# Design review: a minibinder against the PhiH1 repressor

Target, the PhiH1 repressor from Halobacteriales: MRHSASWQNLWDDRILEIASLDDDGVVSVGDLSNHDLIRTSRSTVSRRCKKLAEHGLFRRVAEGVYVITDEGRGYLEGEYDVDQGIWLDQNQAEDGPTGPDAGTEEANGA

Starting design, a helical minibinder of 75 residues: SDKKEQIKELIRIIRRIIARRMGDGEREKMKRELDEIKEEFERAASSDDNEEALKRIMEKLVDLFKEVLKKRKKQ

Structure prediction before any mutation:
Amino acid sequence: MRHSASWQNLWDDRILEIASLDDDGVVSVGDLSNHDLIRTSRSTVSRRCKKLAEHGLFRRVAEGVYVITDEGRGYLEGEYDVDQGIWLDQNQAEDGPTGPDAGTEEANGA
Amino acid sequence: SDKKEQIKELIRIIRRIIARRMGDGEREKMKRELDEIKEEFERAASSDDNEEALKRIMEKLVDLFKEVLKKRKKQ
């Protein structure tokens, strides 16, 4: 389960996923803006990449060019909590006082 | 500080791309350029007053990264 923060936008996960699939972990704003799974403006993509870098999920390596960080990959895998800025202990991820409510989480489609 | 960690991260990333994606002639040239920047970083990181040196090193890494990305073999 990914642990997102309130500042995140619906495009952020897709941008991180595309970067994580690149062999070098690298994306450009230009390539993202033309990507089939990214259906928003170039200016919006640019703002999201900057926001992801501000929160340590990307590193900017040139104008409009970013590389995914270990934290970015950890977020995608549910190992890094972006809101708290901490790595989650896998031994404790399953043992909350309230536990996951599996019945509720699967109930609603579109 | 964060700048030192960012420099270390970029060096690791650039080194990996050079090793995996460059042709033989370009690979040795770019490895040497990266090694020179790394040596400059190690000297600057051991100094108390290193802010200007770290800024210069970051600029060199960004420039090298641009060249690496331009010349890498595509998949």
């Amino acid at each position: 389960m990914r642990h997102s923060a309130s500042w995140q936008n619906l495009w952020d996960d897709r941008i991180l996923e595309i970067a994580s699939l690149d062999d070098d972990g690298v994306v450009s704003v230009g390539d993202l803006s033309n990507h089939d799974l990214i259906r928003t403006s170039r200016s919006t993509v640019s703002r999201r990449c900057k926001k992801l870098a501000e929160h340590g999920l990307f590193r900017r390596v040139a104008e409009g060019v970013y590389v995914i960080t270990d934290e970015g990959r950890g977020y995608l895998e549910g190992e890094y909590d972006v809101d708290q800025g901490i790595w989650l202990d896998q031994n404790q991820a399953e043992d909350g006082p309230t536990g996951p409510d599996a019945g509720t989480e699967e109930a609603n489609g579109a | 500080s964060d700048k030192k960690e960012q420099i270390k991260e970029l060096i690791r990333i650039i080194r990996r791309i050079i090793a995996r994606r460059m042709g033989d002639g370009e690979r040795e040239k770019m490895k040497r350029e990266l090694d020179e920047i790394k040596e400059e970083f190690e000297r600057a990181a051991s100094s108390d007053d290193n802010e200007e040196a770290l800024k210069r090193i970051m600029e060199k890494l960004v420039d090298l990264f641009k060249e690496v990305l331009k010349k890498r073999k595509k998949q």

The site on the target includes the strand residues Val26, Arg59, Arg60, Val61, Ala62, Val65 and Val67, the loop residues Asp22, Asp23, Asp24 and Glu63, and Asp31 in a helix. The starting design has no reliably predicted placement on the target.

All structures and outcomes here come from computational assessment of the interface, and none from experiment. Substitutions are always in the binder, and each variant is built from and compared with the reference, the best design up to that point.

## Helix 1 and its helix 3 neighbours

I13V/R21H, both in helix 1, ranks about level with the starting design. The pair trims a branched hydrophobic side chain and exchanges a long cation for a mostly neutral ring. Neither design settles into a dependable position on the target, so there are no contacts to compare, and the starting design remains the reference.

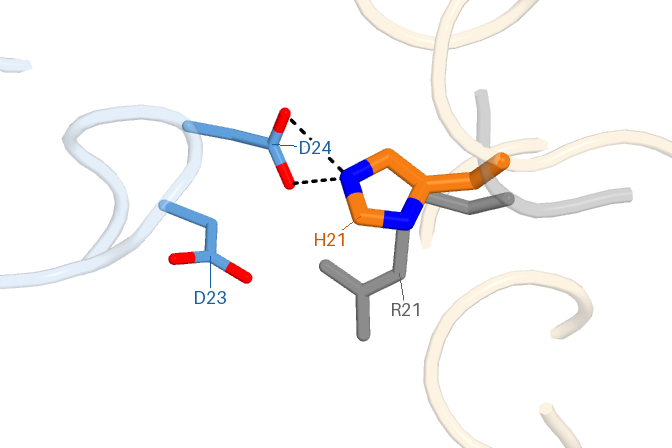
R21H with target Asp23 and Asp24, showing the old side chain in gray, the new one in orange and target residues in blue. The close-ups each come from a single predicted structure, whose polar contacts are dashed; a bond that most other predictions lack is treated as absent in the text.

R21G/R72K ranks lower and is dropped. Glycine removes the side chain at position 21 of helix 1, while lysine preserves the charge at position 72 of helix 3. Glycine may loosen the helix, but the placement is still uncertain and the loss cannot be assigned to either substitution.

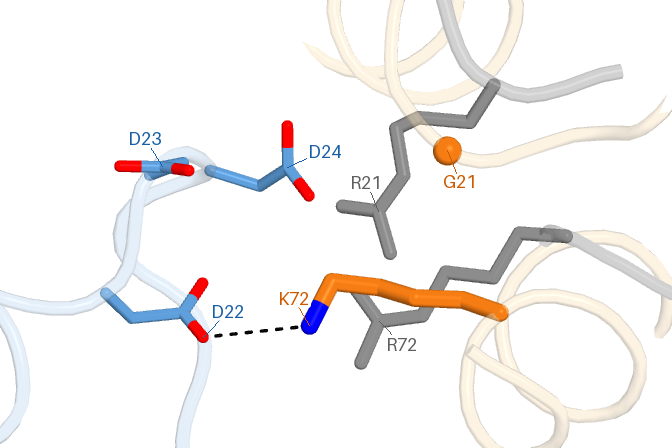
R21G and R72K with target Asp22, Asp23 and Asp24.

E9K/I13E is expected to hurt. It reverses the charge at binder position 9 and puts a carboxylate in place of the hydrophobic Ile13, one turn further along helix 1. Losing nonpolar surface is a plausible cost, though no trustworthy contacts are available to support that reading.

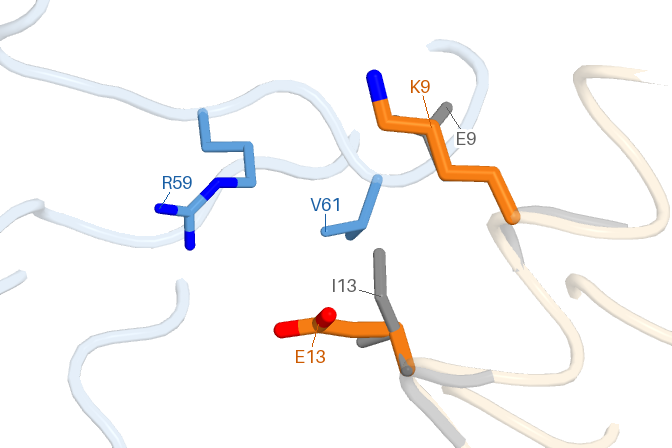
E9K and I13E with target Arg59 and Val61, the old binder overlaid on the new pose.

E9Y alone leaves the ranking essentially unchanged. Tyrosine offers a broad aromatic face where glutamate offers a charge, but that is not enough to give the binder a defined position. The reference stays as it is.

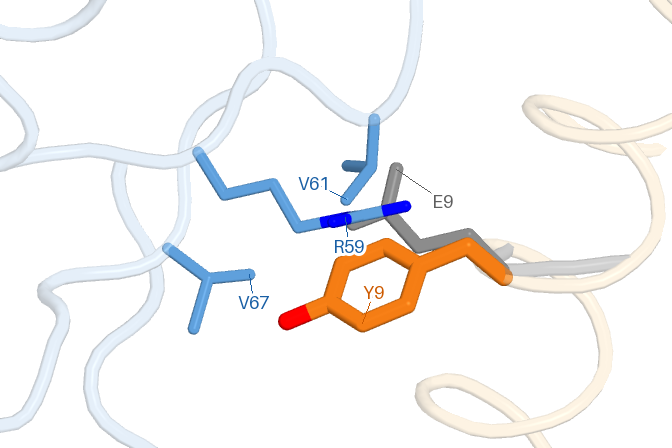
E9Y with target Arg59, Val61 and Val67, the old binder overlaid on the new pose.

Q6Y/R16H ranks below the starting design and is set aside. Both substitutions replace flexible polar side chains on helix 1 with rings, which have fewer ways to reach a partner. The complex is unresolved before and after, so contacts do not explain the result.

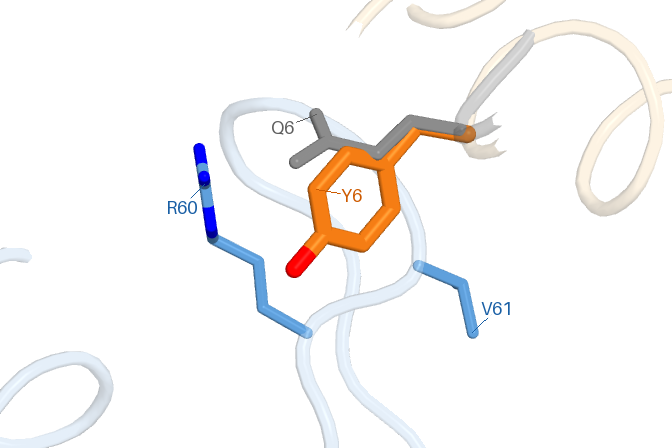
Q6Y with target Arg60 and Val61, the old binder overlaid on the new pose.

E9Y/F65L ranks higher and becomes the reference. The binder now has a credible placement: its Tyr9 lies against target Arg59, Val61 and Val67, and its Leu65, in helix 3, meets target Val65. Since E9Y alone makes no difference, F65L is needed for this gain, although it may depend on the tyrosine being present. The smaller leucine perhaps lets the helices sit against the valine-rich strands where phenylalanine does not.

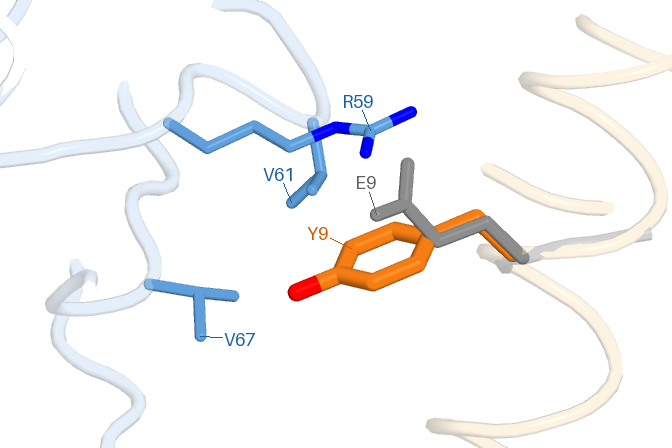
E9Y with target Arg59, Val61 and Val67, the previous binder superposed on the new pose.

## Polar contacts around the strands

R72V is expected to hurt and is not kept. In the reference, binder Arg72 forms salt bridges with target Asp22 and Asp24 and a hydrogen bond to the backbone of target Val26. Valine has neither the charge nor the reach for these interactions, which probably explains why the placement becomes uncertain again.

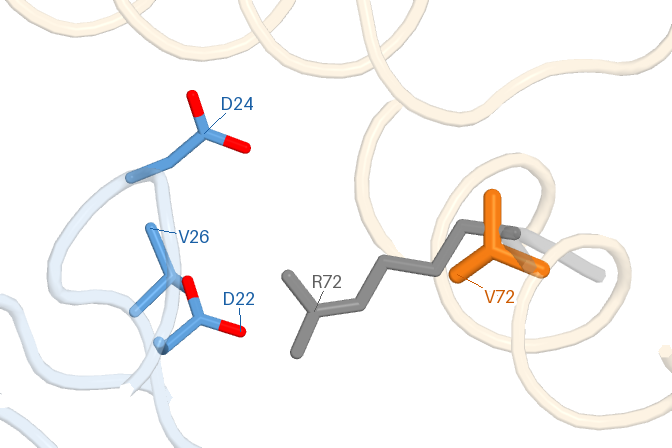
R72V with target Asp22, Asp24 and Val26.

Q6L/K74R ranks lower. Binder Gln6 hydrogen bonds to target Arg59 and the backbone of target Arg60, whereas binder Lys74, in helix 3, has no consistent partner. The variant loses its defined position. Leucine's inability to hydrogen bond is the likelier cause, but the two substitutions are not tested apart.

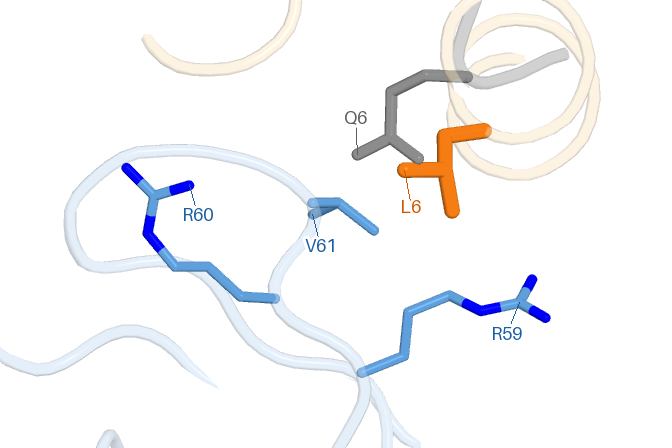
Q6L with target Arg59, Arg60 and Val61.

K66Y ranks far higher and is carried forward. Lys66, in binder helix 3, only grazes target Glu63. Tyrosine rests against target Ala62 and Val65 and hydrogen bonds to the Glu63 backbone, while binder Lys73 gains a salt bridge to target Asp31. A ring with a polar tip appears to suit this spot, covering small hydrophobic residues and reaching the adjoining loop at once.

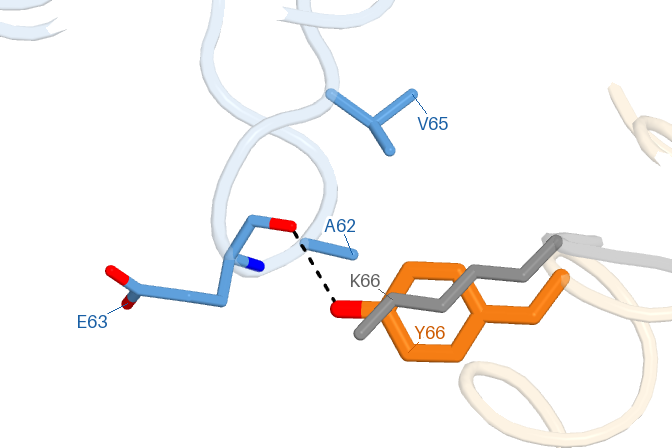
K66Y with target Ala62, Glu63 and Val65.

## The surface from target Val61 to Asp24

I13L/R72K is expected to help, and both substitutions enter the reference. Binder position 13 shifts its packing from target Val26 to Val61, and Lys72 keeps the salt bridges that arginine makes with target Asp22 and Asp24. Binder Arg21 also comes to lie against target Asp23. The repacking at position 13 is an attractive explanation, but neither substitution is isolated.

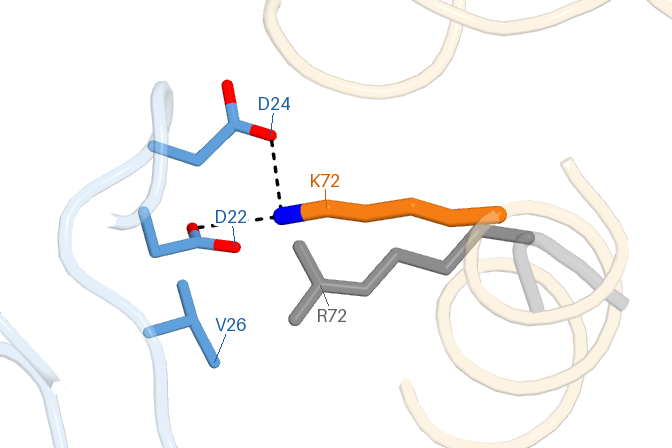
R72K with target Asp22, Asp24 and Val26.

K4A/L10A, in helix 1, ranks far lower. Binder position 4 has no lasting target contact in either form, but Leu10 sits against target Val61, which alanine scarcely reaches. Binder Gln6 also loses its hydrogen bonds to target Arg59 and Arg60, and binder Tyr66 leaves target Ala62. New contacts from binder Arg20 to target Asp24 and from binder Leu65 to target Val65 do not compensate. The pattern suggests that Leu10 helps seat the surrounding interface, though K4A may contribute to the loss.

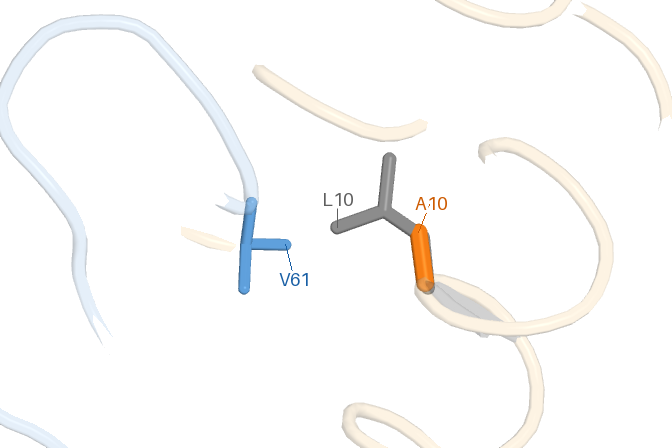
L10A with target Val61, the old binder overlaid on the new pose.

R16M makes no appreciable difference to the ranking and is not adopted. Arg16, in binder helix 1, hydrogen bonds to the backbone of target Asp24, while methionine finds no regular partner. Binder Arg21 meanwhile gains a hydrogen bond to the target's Asp23 backbone and packing against its Asp24. Either the original bond matters little or these new contacts offset its loss.

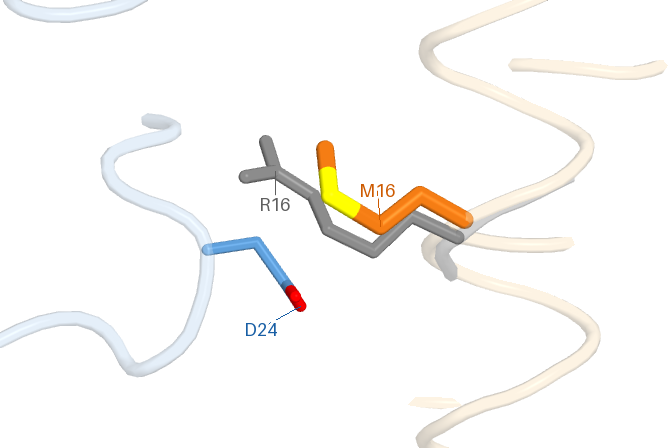
R16M with target Asp24.

Y9W/L65Y is expected to hurt severely. In the reference, binder Tyr9 covers target Arg59 and Val61, and binder Leu65 now also meets Val61. With both side chains enlarged, the binder has no dependable placement. Crowding around target Val61 is a reasonable inference, consistent with the earlier gain on replacing phenylalanine at position 65, but either substitution could be responsible.

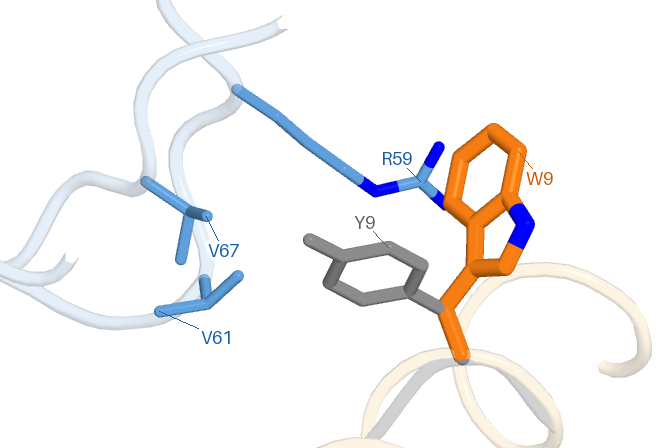
Y9W with target Arg59, Val61 and Val67, the variant overlaid on the earlier design's pose.

L13K ranks far below the reference. Binder Leu13 makes a hydrophobic contact with target Val61, and with lysine there the complex is no longer well defined. The likely cost is bringing a charged amine onto a nonpolar surface. Glutamate at this position also belongs to a lower-ranking variant, so charge of either sign looks unwelcome, although only lysine is tested alone.

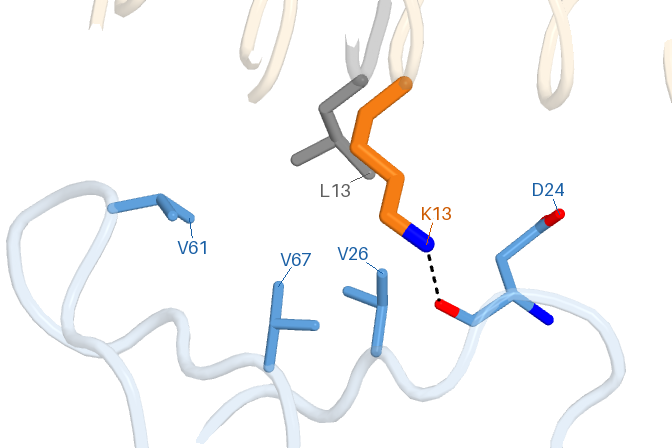
L13K with target Asp24, Val26, Val61 and Val67.

## The aspartate loop

R21H/E33I ranks higher and becomes the reference. Binder Arg21 lies against target Asp23 and forms salt bridges with it and Asp24. Histidine keeps the packing and hydrogen bonds to Asp24, while the neighbouring binder Arg20 gains a salt bridge to that aspartate. Position 33, in binder helix 2, has no persistent target contact before or after.

The rearranged loop contacts may account for the gain, but an indirect effect of Ile33 cannot be excluded. R21H also appears in the neutral first variant, with a different partner substitution and no settled pose, so any benefit may depend on context.

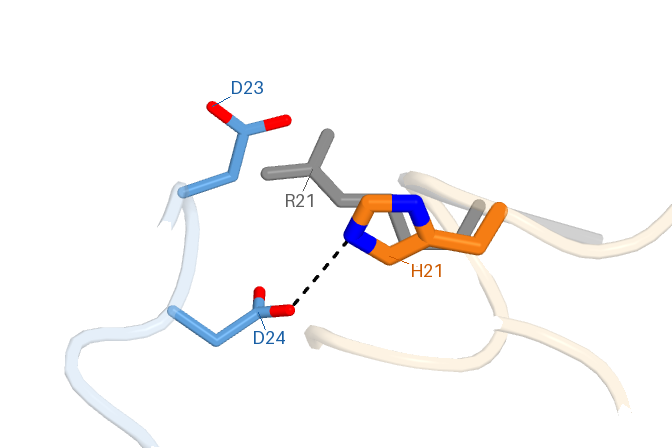
R21H with target Asp23 and Asp24.

## Packing across the strands

Y9I is expected to hurt, and tyrosine stays. Binder Tyr9 spans target Arg59 and Val61, whereas isoleucine retains only the Arg59 contact. The shorter, branched side chain apparently cannot cover what the flat ring does, which suggests that shape and reach matter here as well as hydrophobicity.

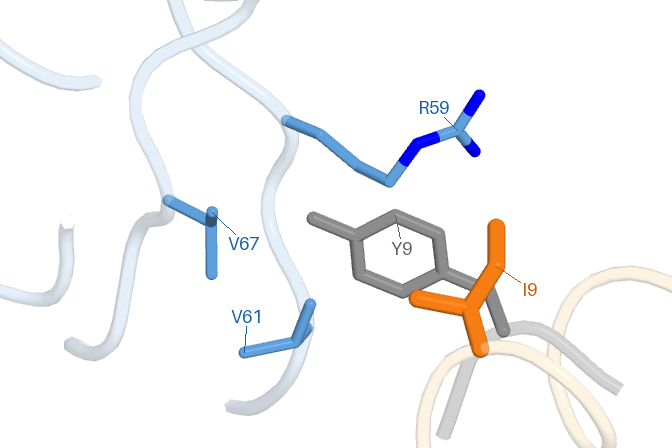
Y9I with target Arg59, Val61 and Val67.

E5D/L65H ranks much lower. Glu5, in binder helix 1, merely brushes target Arg59, while binder Leu65 packs against target Val61. The variant cannot be placed with confidence. A polar histidine in a hydrophobic contact is the more probable cause, though shortening the acidic side chain at position 5 may play a part.

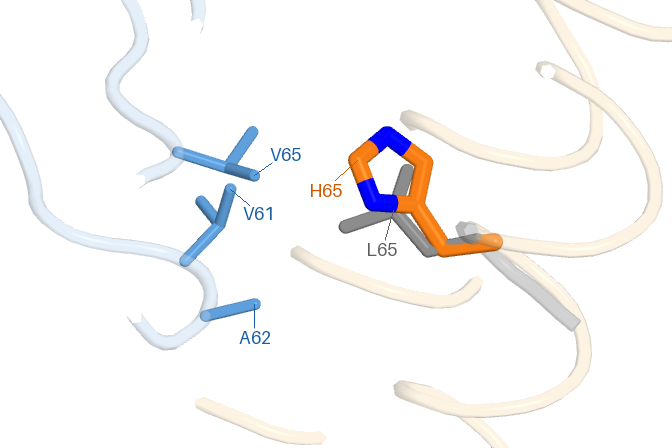
L65H with target Val61, Ala62 and Val65, the variant overlaid on the earlier design's pose.

V62I/L69F, both in helix 3, ranks lower and is discarded. Binder position 62 meets target Ala62 as either valine or isoleucine. Binder Phe69 keeps leucine's contact with target Val26 and extends to target Ser28. The contacts do not explain the decline, though the added bulk may strain the fit.

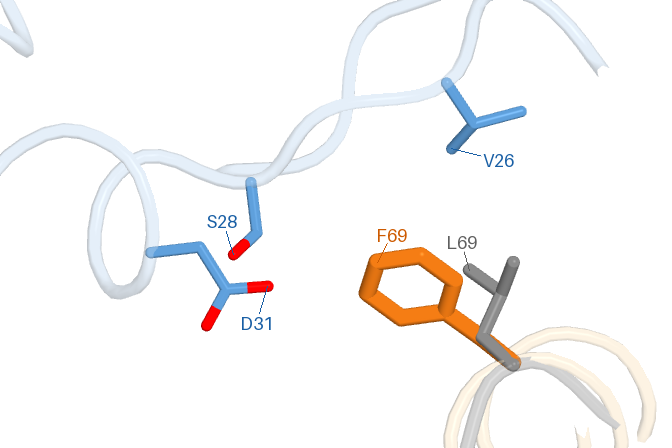
L69F with target Val26, Ser28 and Asp31, the old binder overlaid on the new pose.

## The whole interface

The best design overall is the reference established by R21H/E33I. It carries E9Y/I13L/R21H/E33I/F65L/K66Y/R72K, ranks far higher than the starting design and has a confidently predicted interface.

Final sequence: SDKKEQIKYLIRLIRRIIARHMGDGEREKMKRILDEIKEEFERAASSDDNEEALKRIMEKLVDLLYEVLKKKKKQ

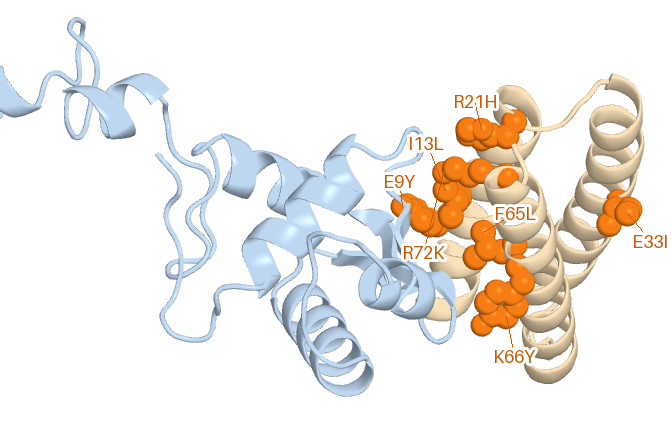
The final complex, with the target in pale blue, the binder in pale orange and side chains that differ from the start as orange spheres.

The predictions favor a binder that lays helices 1 and 3 across the target's strands, with a hydrophobic centre on target Val61. Leucines at binder positions 10, 13 and 65 converge there, while binder Val62 and Leu69 meet target Ala62 and Val26, respectively. Tyrosine is favored at binder position 9, spanning target Arg59 and Val61, and at position 66, covering target Ala62 and Val65 and bonding to the Glu63 backbone. The latter is the clearest gain from a single substitution.

Around this centre, the predictions favor polar side chains matched to the target. Binder Gln6 supplies hydrogen bonds to target Arg59 and the Arg60 backbone. Binder position 72 calls for a long cation, lysine or arginine, facing target Asp22 and Asp24. Binder Arg20 and His21 engage the same loop and binder Lys73 pairs with target Asp31, although their individual contributions are untested.

The variants with single substitutions argue against lysine at binder position 13 and against shorter, branched side chains at 9 and 72. With less certainty, the paired variants argue against shrinking Leu10, replacing the amide of Gln6, putting a ring at 65, or adding bulk at 9, 62 and 69. The best predicted fit keeps the centre nonpolar and closely sized, and places positive charge where it can reach the target's aspartates.